# Reading a nanobody interface with a MarR family regulator

The target is a DNA-binding transcriptional regulator of the MarR family: MDFARAKQVNDAVRTLAMRHRAAAAQLLAPLGLHPGQEVLLLELHASGPRTQAQLAAASGCEPPTITGSVRRLEAAGLVVRRPSPTDGRATIVELSDRARSLLPALEDAWCELAARTLAAVSTDPDGLTATLAEAAEGLRPPG

The starting nanobody, numbered sequentially along its chain: QVQLVESGGGLVQPGRSLRLSCAASGYDGIFSLMAWYRQAPGKQRELVASILDSGITNYADSVKGRFTISRDNGKNTVYLQMNSLKPEDTAVYYCNVGAGRYWGQGTQVTVSS

Every structure and effect described here comes from computational prediction, and none has been measured.

## CDR1 and CDR2 against the target's helices

Round 1 applies S32G/I56F/T57R to the starting design and gives a predicted loss. Before the swaps, Ser32 in the binder's CDR1 rests on the target's Pro104 and Ala105, while in CDR2, Ile56 lies against target Arg98 and Thr57 just brushes it. The variant has no reliable pose, so its contacts are unknown. Placing one arginine near another could be unfavorable, but three simultaneous swaps leave the cause open.

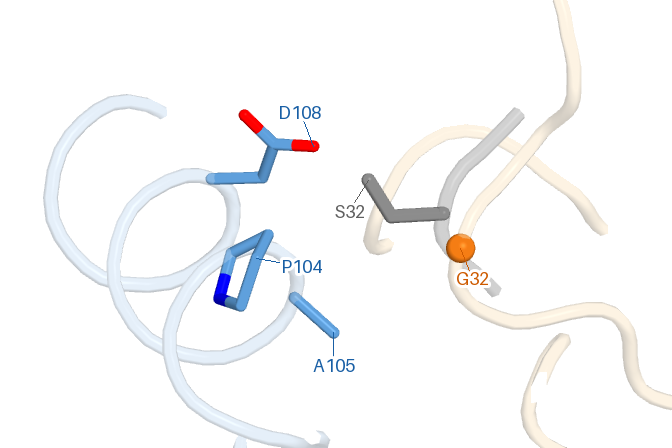
S32G beside target Pro104, Ala105 and Asp108, with the old side chain in gray, the new in orange and target residues in blue. Here and below, any dashes link polar atoms that lie close in one sampled model; the text counts only contacts that most of the models share.

Round 2 tries S50N alone, which is predicted to destabilize the complex greatly. The binder's Ser50, in CDR2, sits against target Pro30 and hydrogen bonds to its backbone. With asparagine there, the nanobody can no longer be placed with confidence. Asparagine can also donate a hydrogen bond, so its extra size is the likelier problem.

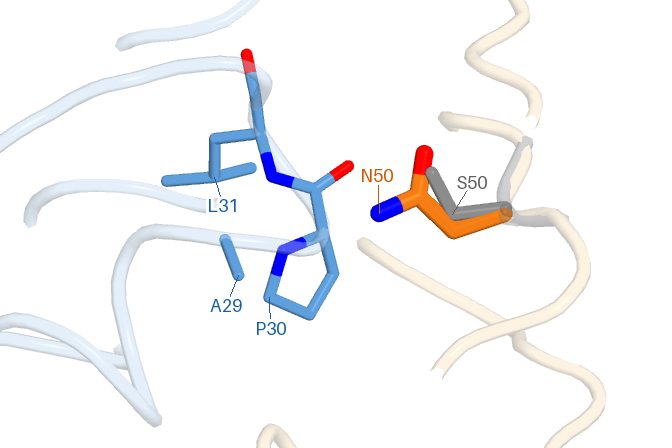
S50N laid onto the earlier design's pose, near target Ala29, Pro30 and Leu31.

S32R, in round 3, brings a predicted gain. Where serine lay against the target's Pro104 and Ala105, arginine keeps the Pro104 contact and forms a salt bridge with Asp108. Its long, positively charged side chain reaches a carboxylate that serine does not, which probably explains the benefit. This design becomes the running best.

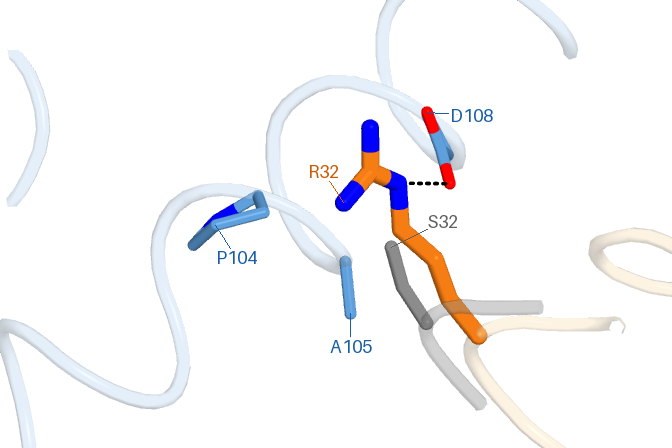
S32R with target Pro104, Ala105 and Asp108.

In round 4, S50R causes a large predicted loss. The serine's close fit and hydrogen bond at target Pro30 give way to a complex with no dependable pose. At binder position 32 arginine has an acidic partner, whereas here it would face an uncharged stretch of the target, probably with little room.

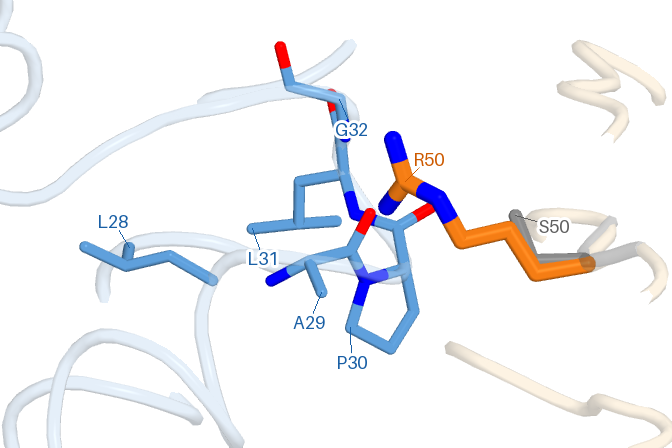
S50R overlaid on the earlier design's pose, with target residues Leu28 through Gly32.

## Contacts spread across the three loops

Round 5 combines L52D/N58L/R101G, and the predicted loss is large. In the running best, CDR2's Leu52 touches target Leu102, Asn58 hydrogen bonds to the backbone of target Ala29, and CDR3's Arg101 forms a salt bridge with target Glu112. The swaps put a charge at a hydrophobic contact and remove both polar side chains. No trustworthy pose emerges, and the damage cannot be divided among the three.

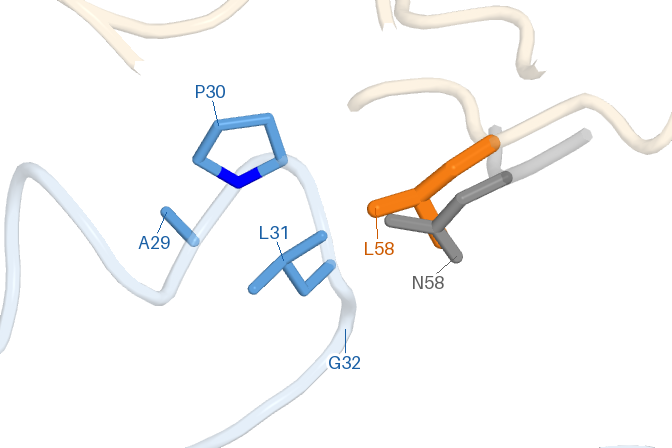
N58L next to target Ala29, Pro30, Leu31 and Gly32.

R32F/S50Y/R101T, in round 6, is predicted to destabilize the complex severely. Neither phenylalanine nor threonine can replace the binder's salt bridges to target Asp108 and Glu112, and tyrosine brings a bulky ring to the spot where serine meets target Pro30. The variant's placement is too uncertain to show which matters most.

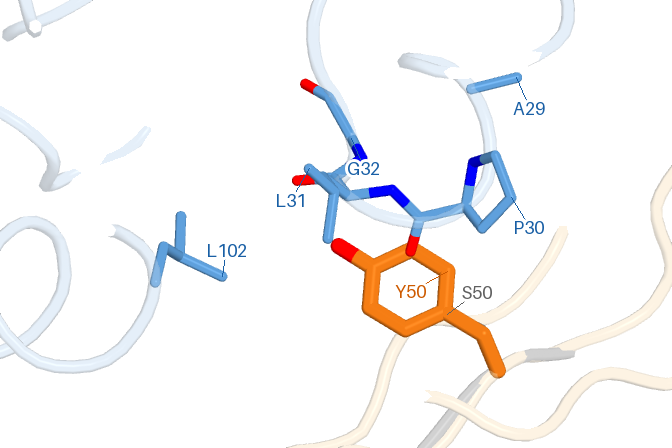
S50Y superimposed on the earlier design's pose, among target Ala29, Pro30, Leu31, Gly32 and Leu102.

Round 7 makes R32Q/S50I/N58S, for another large predicted loss. Glutamine lacks the charge that pairs the binder's Arg32 with target Asp108. Isoleucine has no hydroxyl to offer the backbone of target Pro30, and serine is shorter than the asparagine that reaches target Ala29. These are plausible costs, but there is no settled pose to confirm any of them.

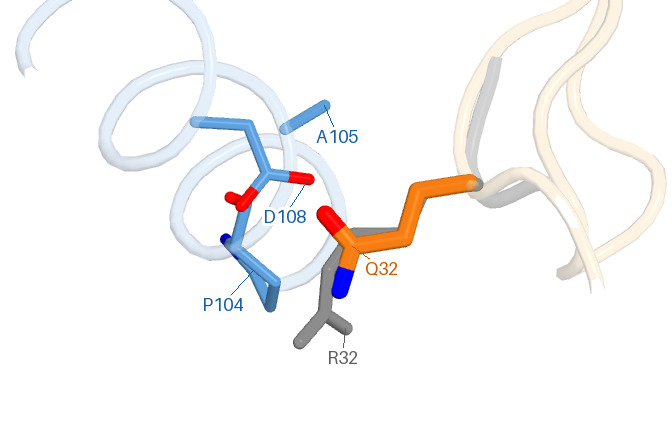
R32Q placed on the earlier design's pose, facing target Pro104, Ala105 and Asp108.

With L52Q/N58Y/R101Y in round 8, the complex is predicted to be far less stable. A polar amide replaces the leucine beside target Leu102, and tyrosines replace the binder's partners for the Ala29 backbone and for Glu112. Again the binding orientation is unresolved, so no single swap can be blamed.

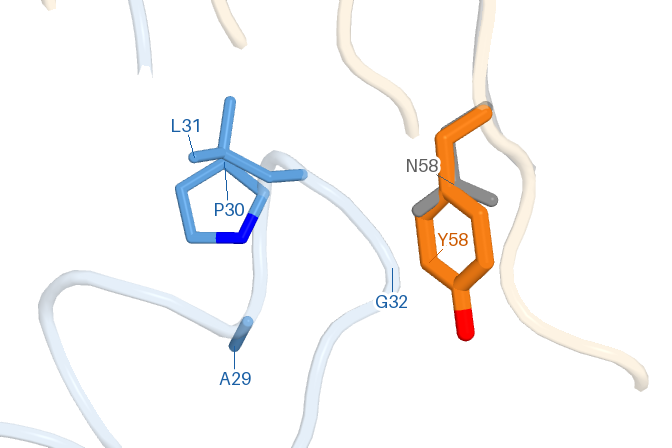
N58Y alongside target Ala29, Pro30, Leu31 and Gly32.

Round 9 changes three consecutive CDR2 residues, I56N/T57D/N58W, and yields a predicted loss. In the running best, Ile56 grazes the target's Arg98 and Ser101, and the backbone of Thr57 hydrogen bonds to Arg98. Afterward, Asn56 grazes only Ser101 and Asp57 makes no lasting contact, despite a charge that might attract arginine. Trp58 gives up the hydrogen bond to target Ala29 for glancing contact with Ala29 and Gly32. The loop seems to lose its hold at several points. The running best still carries only S32R.

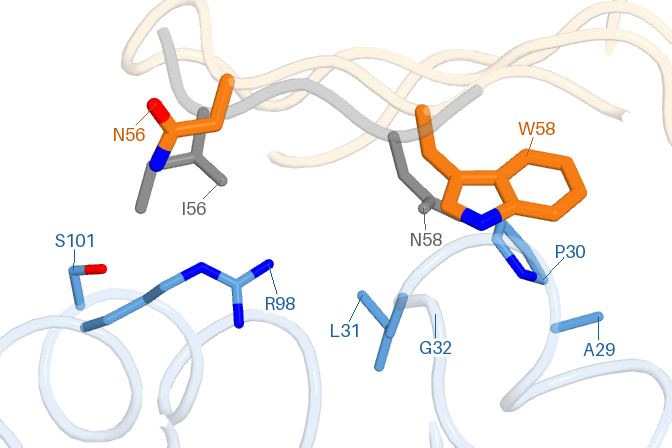
N58W and I56N with target Ala29, Pro30, Leu31, Gly32, Arg98 and Ser101.

## The surface around the target's leucines

Round 10 introduces A99F in CDR3, which is predicted to stabilize the complex. Alanine touches only target Asp108, while phenylalanine spreads across Leu27, Ala105, Asp108 and Ala109. The ring likely helps by covering nonpolar surface between two helical segments that a methyl group cannot reach.

The neighbors adjust as well. The backbone hydrogen bond to target Arg116 passes from the binder's Gly100 to Phe99. Binder Leu52 shifts from target Leu102 to Ala105, and Leu33 loses target Leu31, while Arg32 and Ile56 settle closer to target Asp108 and Ser101, respectively. A99F joins the running best.

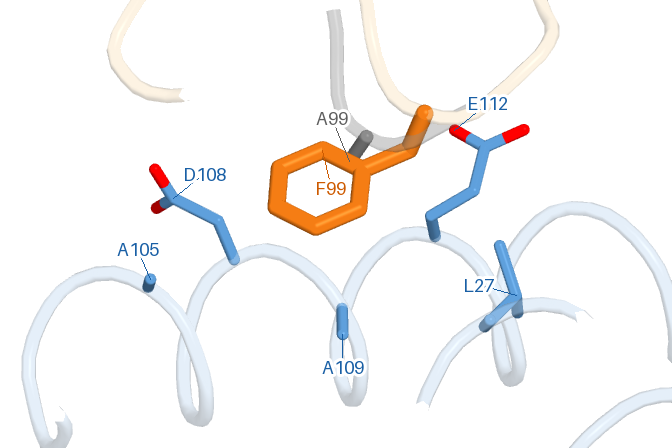
A99F among target Leu27, Ala105, Asp108, Ala109 and Glu112.

G29S/S54D/I56W, in round 11, produces a predicted gain. Binder position 29 in CDR1 has no consistent target contact before or after, and position 54 in CDR2 goes from none to a light touch on target Ser101. Position 56 changes most: isoleucine lay against target Ser101, whereas tryptophan lies against Leu31, Arg98 and Leu102. A broad indole ring suits both leucines and the long arginine side chain, although this round alone cannot assign the credit.

The binder's Phe99 also picks up target Pro30 and Leu31, and framework Leu47 gains target Ala29, while Arg32 fits less closely against target Asp108. All three swaps are carried forward.

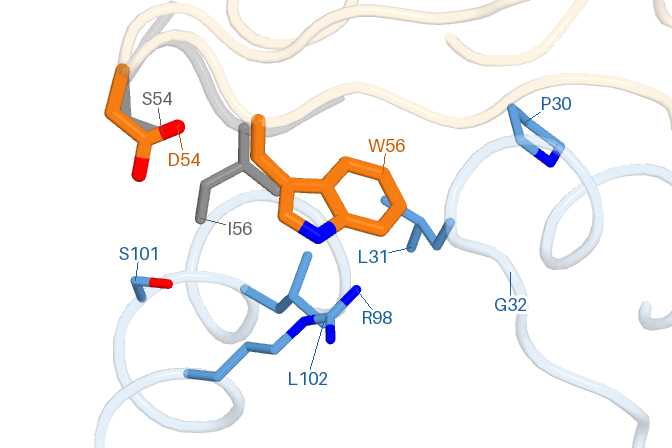
I56W and S54D with target Pro30, Leu31, Gly32, Arg98, Ser101 and Leu102.

Round 12 tests F99R, and a large predicted loss follows. Arginine keeps the backbone hydrogen bond to target Arg116, adds a salt bridge with Asp108 and touches Glu112. However, it abandons the target's Leu27, Pro30, Leu31, Ala105 and Ala109. Even with binder Arg32 moving closer to Asp108, the new charge pair apparently cannot repay the loss of so much hydrophobic contact.

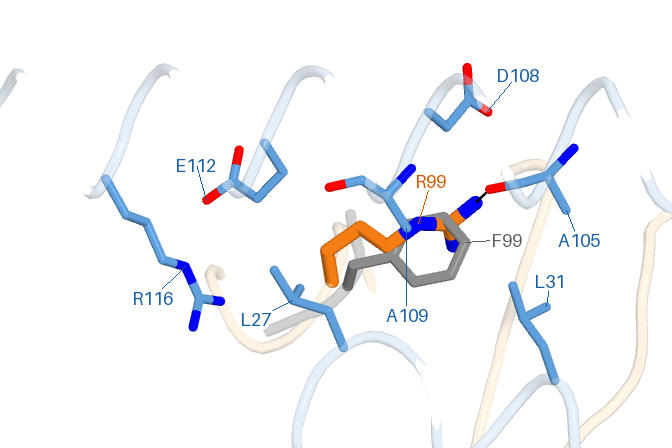
F99R near target Leu27, Leu31, Ala105, Asp108, Ala109, Glu112 and Arg116.

In round 13, D54G is predicted to destabilize the complex. The aspartate only skims target Ser101, and glycine makes no persistent contact, so direct interactions explain little. Elsewhere the binder's Leu52 regains target Leu102, but Leu47, Phe99 and Arg101 loosen from target Ala29, Pro30 and Glu112, respectively. Glycine may make CDR2 more flexible and so disturb how the whole face sits. Asp54 stays.

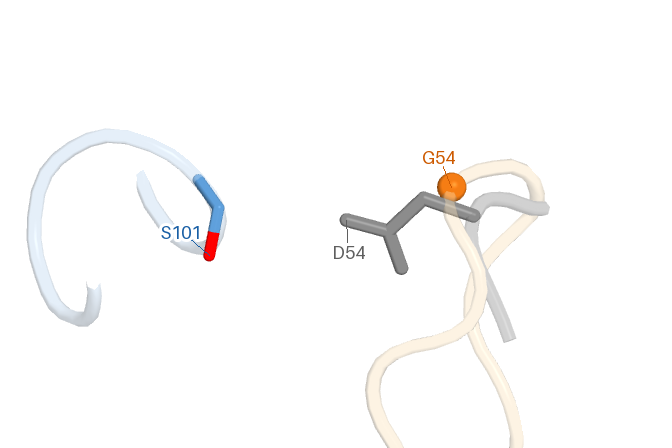
D54G beside target Ser101.

## Around the target's Pro30, Arg98 and Glu112

N58S, made alone in round 14, leaves predicted stability about the same. The hydrogen bond to the backbone of target Ala29 disappears, serine only brushes target Pro30, and the binder's Phe99 slips off Pro30. That hydrogen bond therefore seems dispensable in this design, perhaps because water can satisfy the same groups. The running best keeps Asn58.

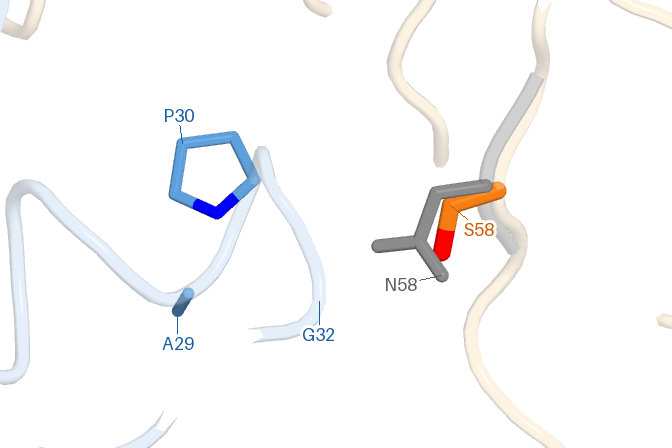
N58S with target Ala29, Pro30 and Gly32.

Round 15 groups L33T/S50N/F99W and is predicted to destabilize the complex strongly. Leu33 in CDR1 rests on target Pro30, a contact that threonine fails to hold. Trp99 retains the target's Leu27, Leu31, Ala105 and Ala109 and the hydrogen bond to Arg116, but loses Pro30 and Asp108. Binder Leu47 and Arg101 also loosen from target Ala29 and Glu112.

Asn50 preserves serine's contact and hydrogen bond with target Pro30, and the binder's Thr57 and Asn58 gain hydrogen bonds to target Arg98 and Pro30. Extra hydrogen bonds thus do not guarantee a better design. Poorer nonpolar packing is a plausible cause, but S50N was already costly alone, so neither Thr33 nor Trp99 can be judged separately.

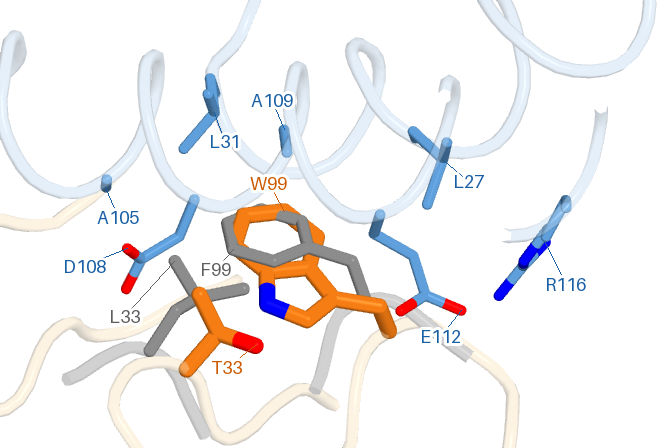
F99W and L33T with target Leu27, Leu31, Ala105, Asp108, Ala109, Glu112 and Arg116.

Round 16 makes the reversion W56I, at a predicted loss. Tryptophan's contacts with the target's Leu31, Arg98 and Leu102 shrink to marginal ones with Arg98 and Ser101. Binder Phe99 and Arg101 also ease away from target Pro30 and Glu112. This swap isolates one part of round 11 and supports a real contribution from Trp56. Isoleucine is hydrophobic too, but appears too small to span the patch.

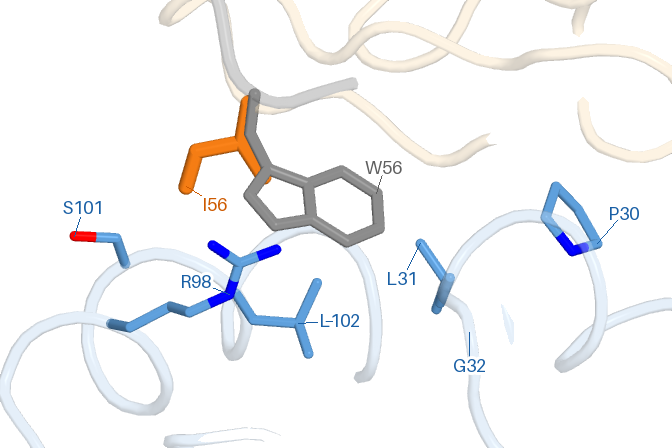
W56I against target Pro30, Leu31, Gly32, Arg98, Ser101 and Leu102.

R101K, in round 17, has essentially no predicted effect. Lysine still lies against target Glu112 but does not form arginine's salt bridge. A long, positive side chain near the glutamate may be enough, without exact pairing. The running best retains Arg101.

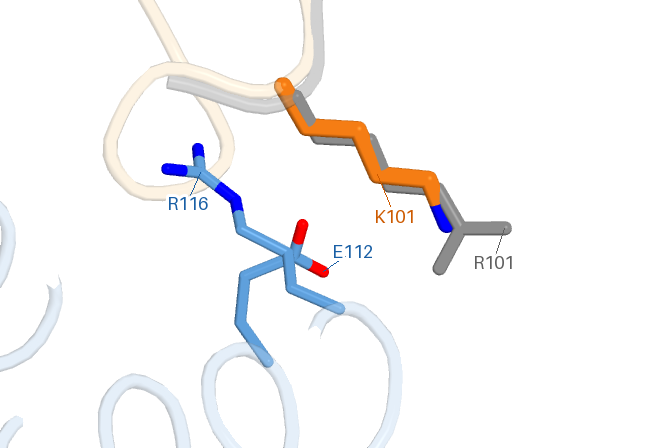
R101K next to target Glu112 and Arg116.

Round 18 tries W56K, and the result is a large predicted loss. Lysine stays against target Arg98, bringing two positive charges together, and gives up target Leu31 and Leu102. The binder's Phe99 also loses target Pro30. Lysine costs more than isoleucine did, which suggests that repulsion adds to the price of losing the ring.

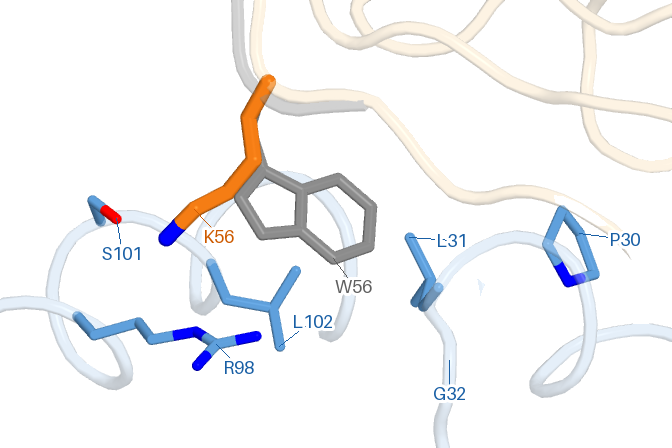
W56K with target Pro30, Leu31, Gly32, Arg98, Ser101 and Leu102.

## What this target wants from a binder

The best design overall comes from round 11 and carries G29S/S32R/S54D/I56W/A99F. It shows a large predicted gain over the start, and its modelled interface is moderately confident.

Its sequence is: QVQLVESGGGLVQPGRSLRLSCAASGYDSIFRLMAWYRQAPGKQRELVASILDDGWTNYADSVKGRFTISRDNGKNTVYLQMNSLKPEDTAVYYCNVGFGRYWGQGTQVTVSS

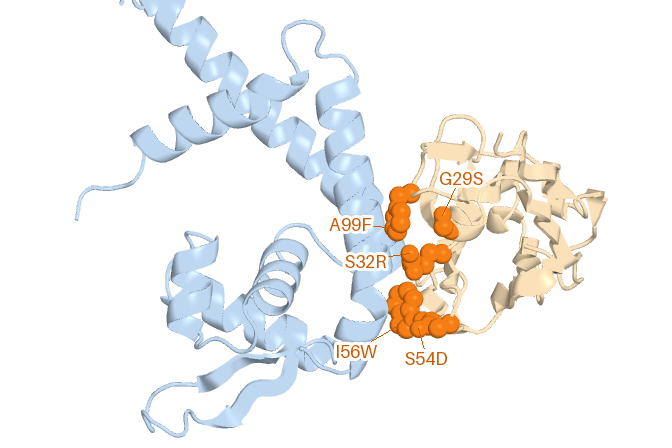
The whole final complex, with the target in pale blue, the binder in pale orange and side chains that differ from the start as orange spheres.

The predictions favor two aromatic side chains on the target's nonpolar surface. Binder Phe99 covers Leu27, Pro30, Leu31, Ala105 and Ala109 while its backbone hydrogen bonds to Arg116, and binder Trp56 spans Leu31, Arg98 and Leu102. Smaller or positively charged residues do worse at both positions, even when one adds a salt bridge.

Positive charge is favored at binder position 32, where arginine pairs with target Asp108. At binder position 101, arginine and lysine serve about equally beside Glu112, and uncharged replacements appear only in combinations with predicted losses.

Around target Pro30, the predictions favor a small serine at binder position 50, since every design with something larger there loses heavily. Leu33 and Leu47 supply nonpolar contact nearby, though neither is tested alone. Binder position 58 accepts asparagine or serine, aspartate is preferred over glycine at 54, and Ser29 has no demonstrated role. Above all, the predictions argue against crowding Pro30, uncovering the target's leucines and placing a positive charge against its Arg98.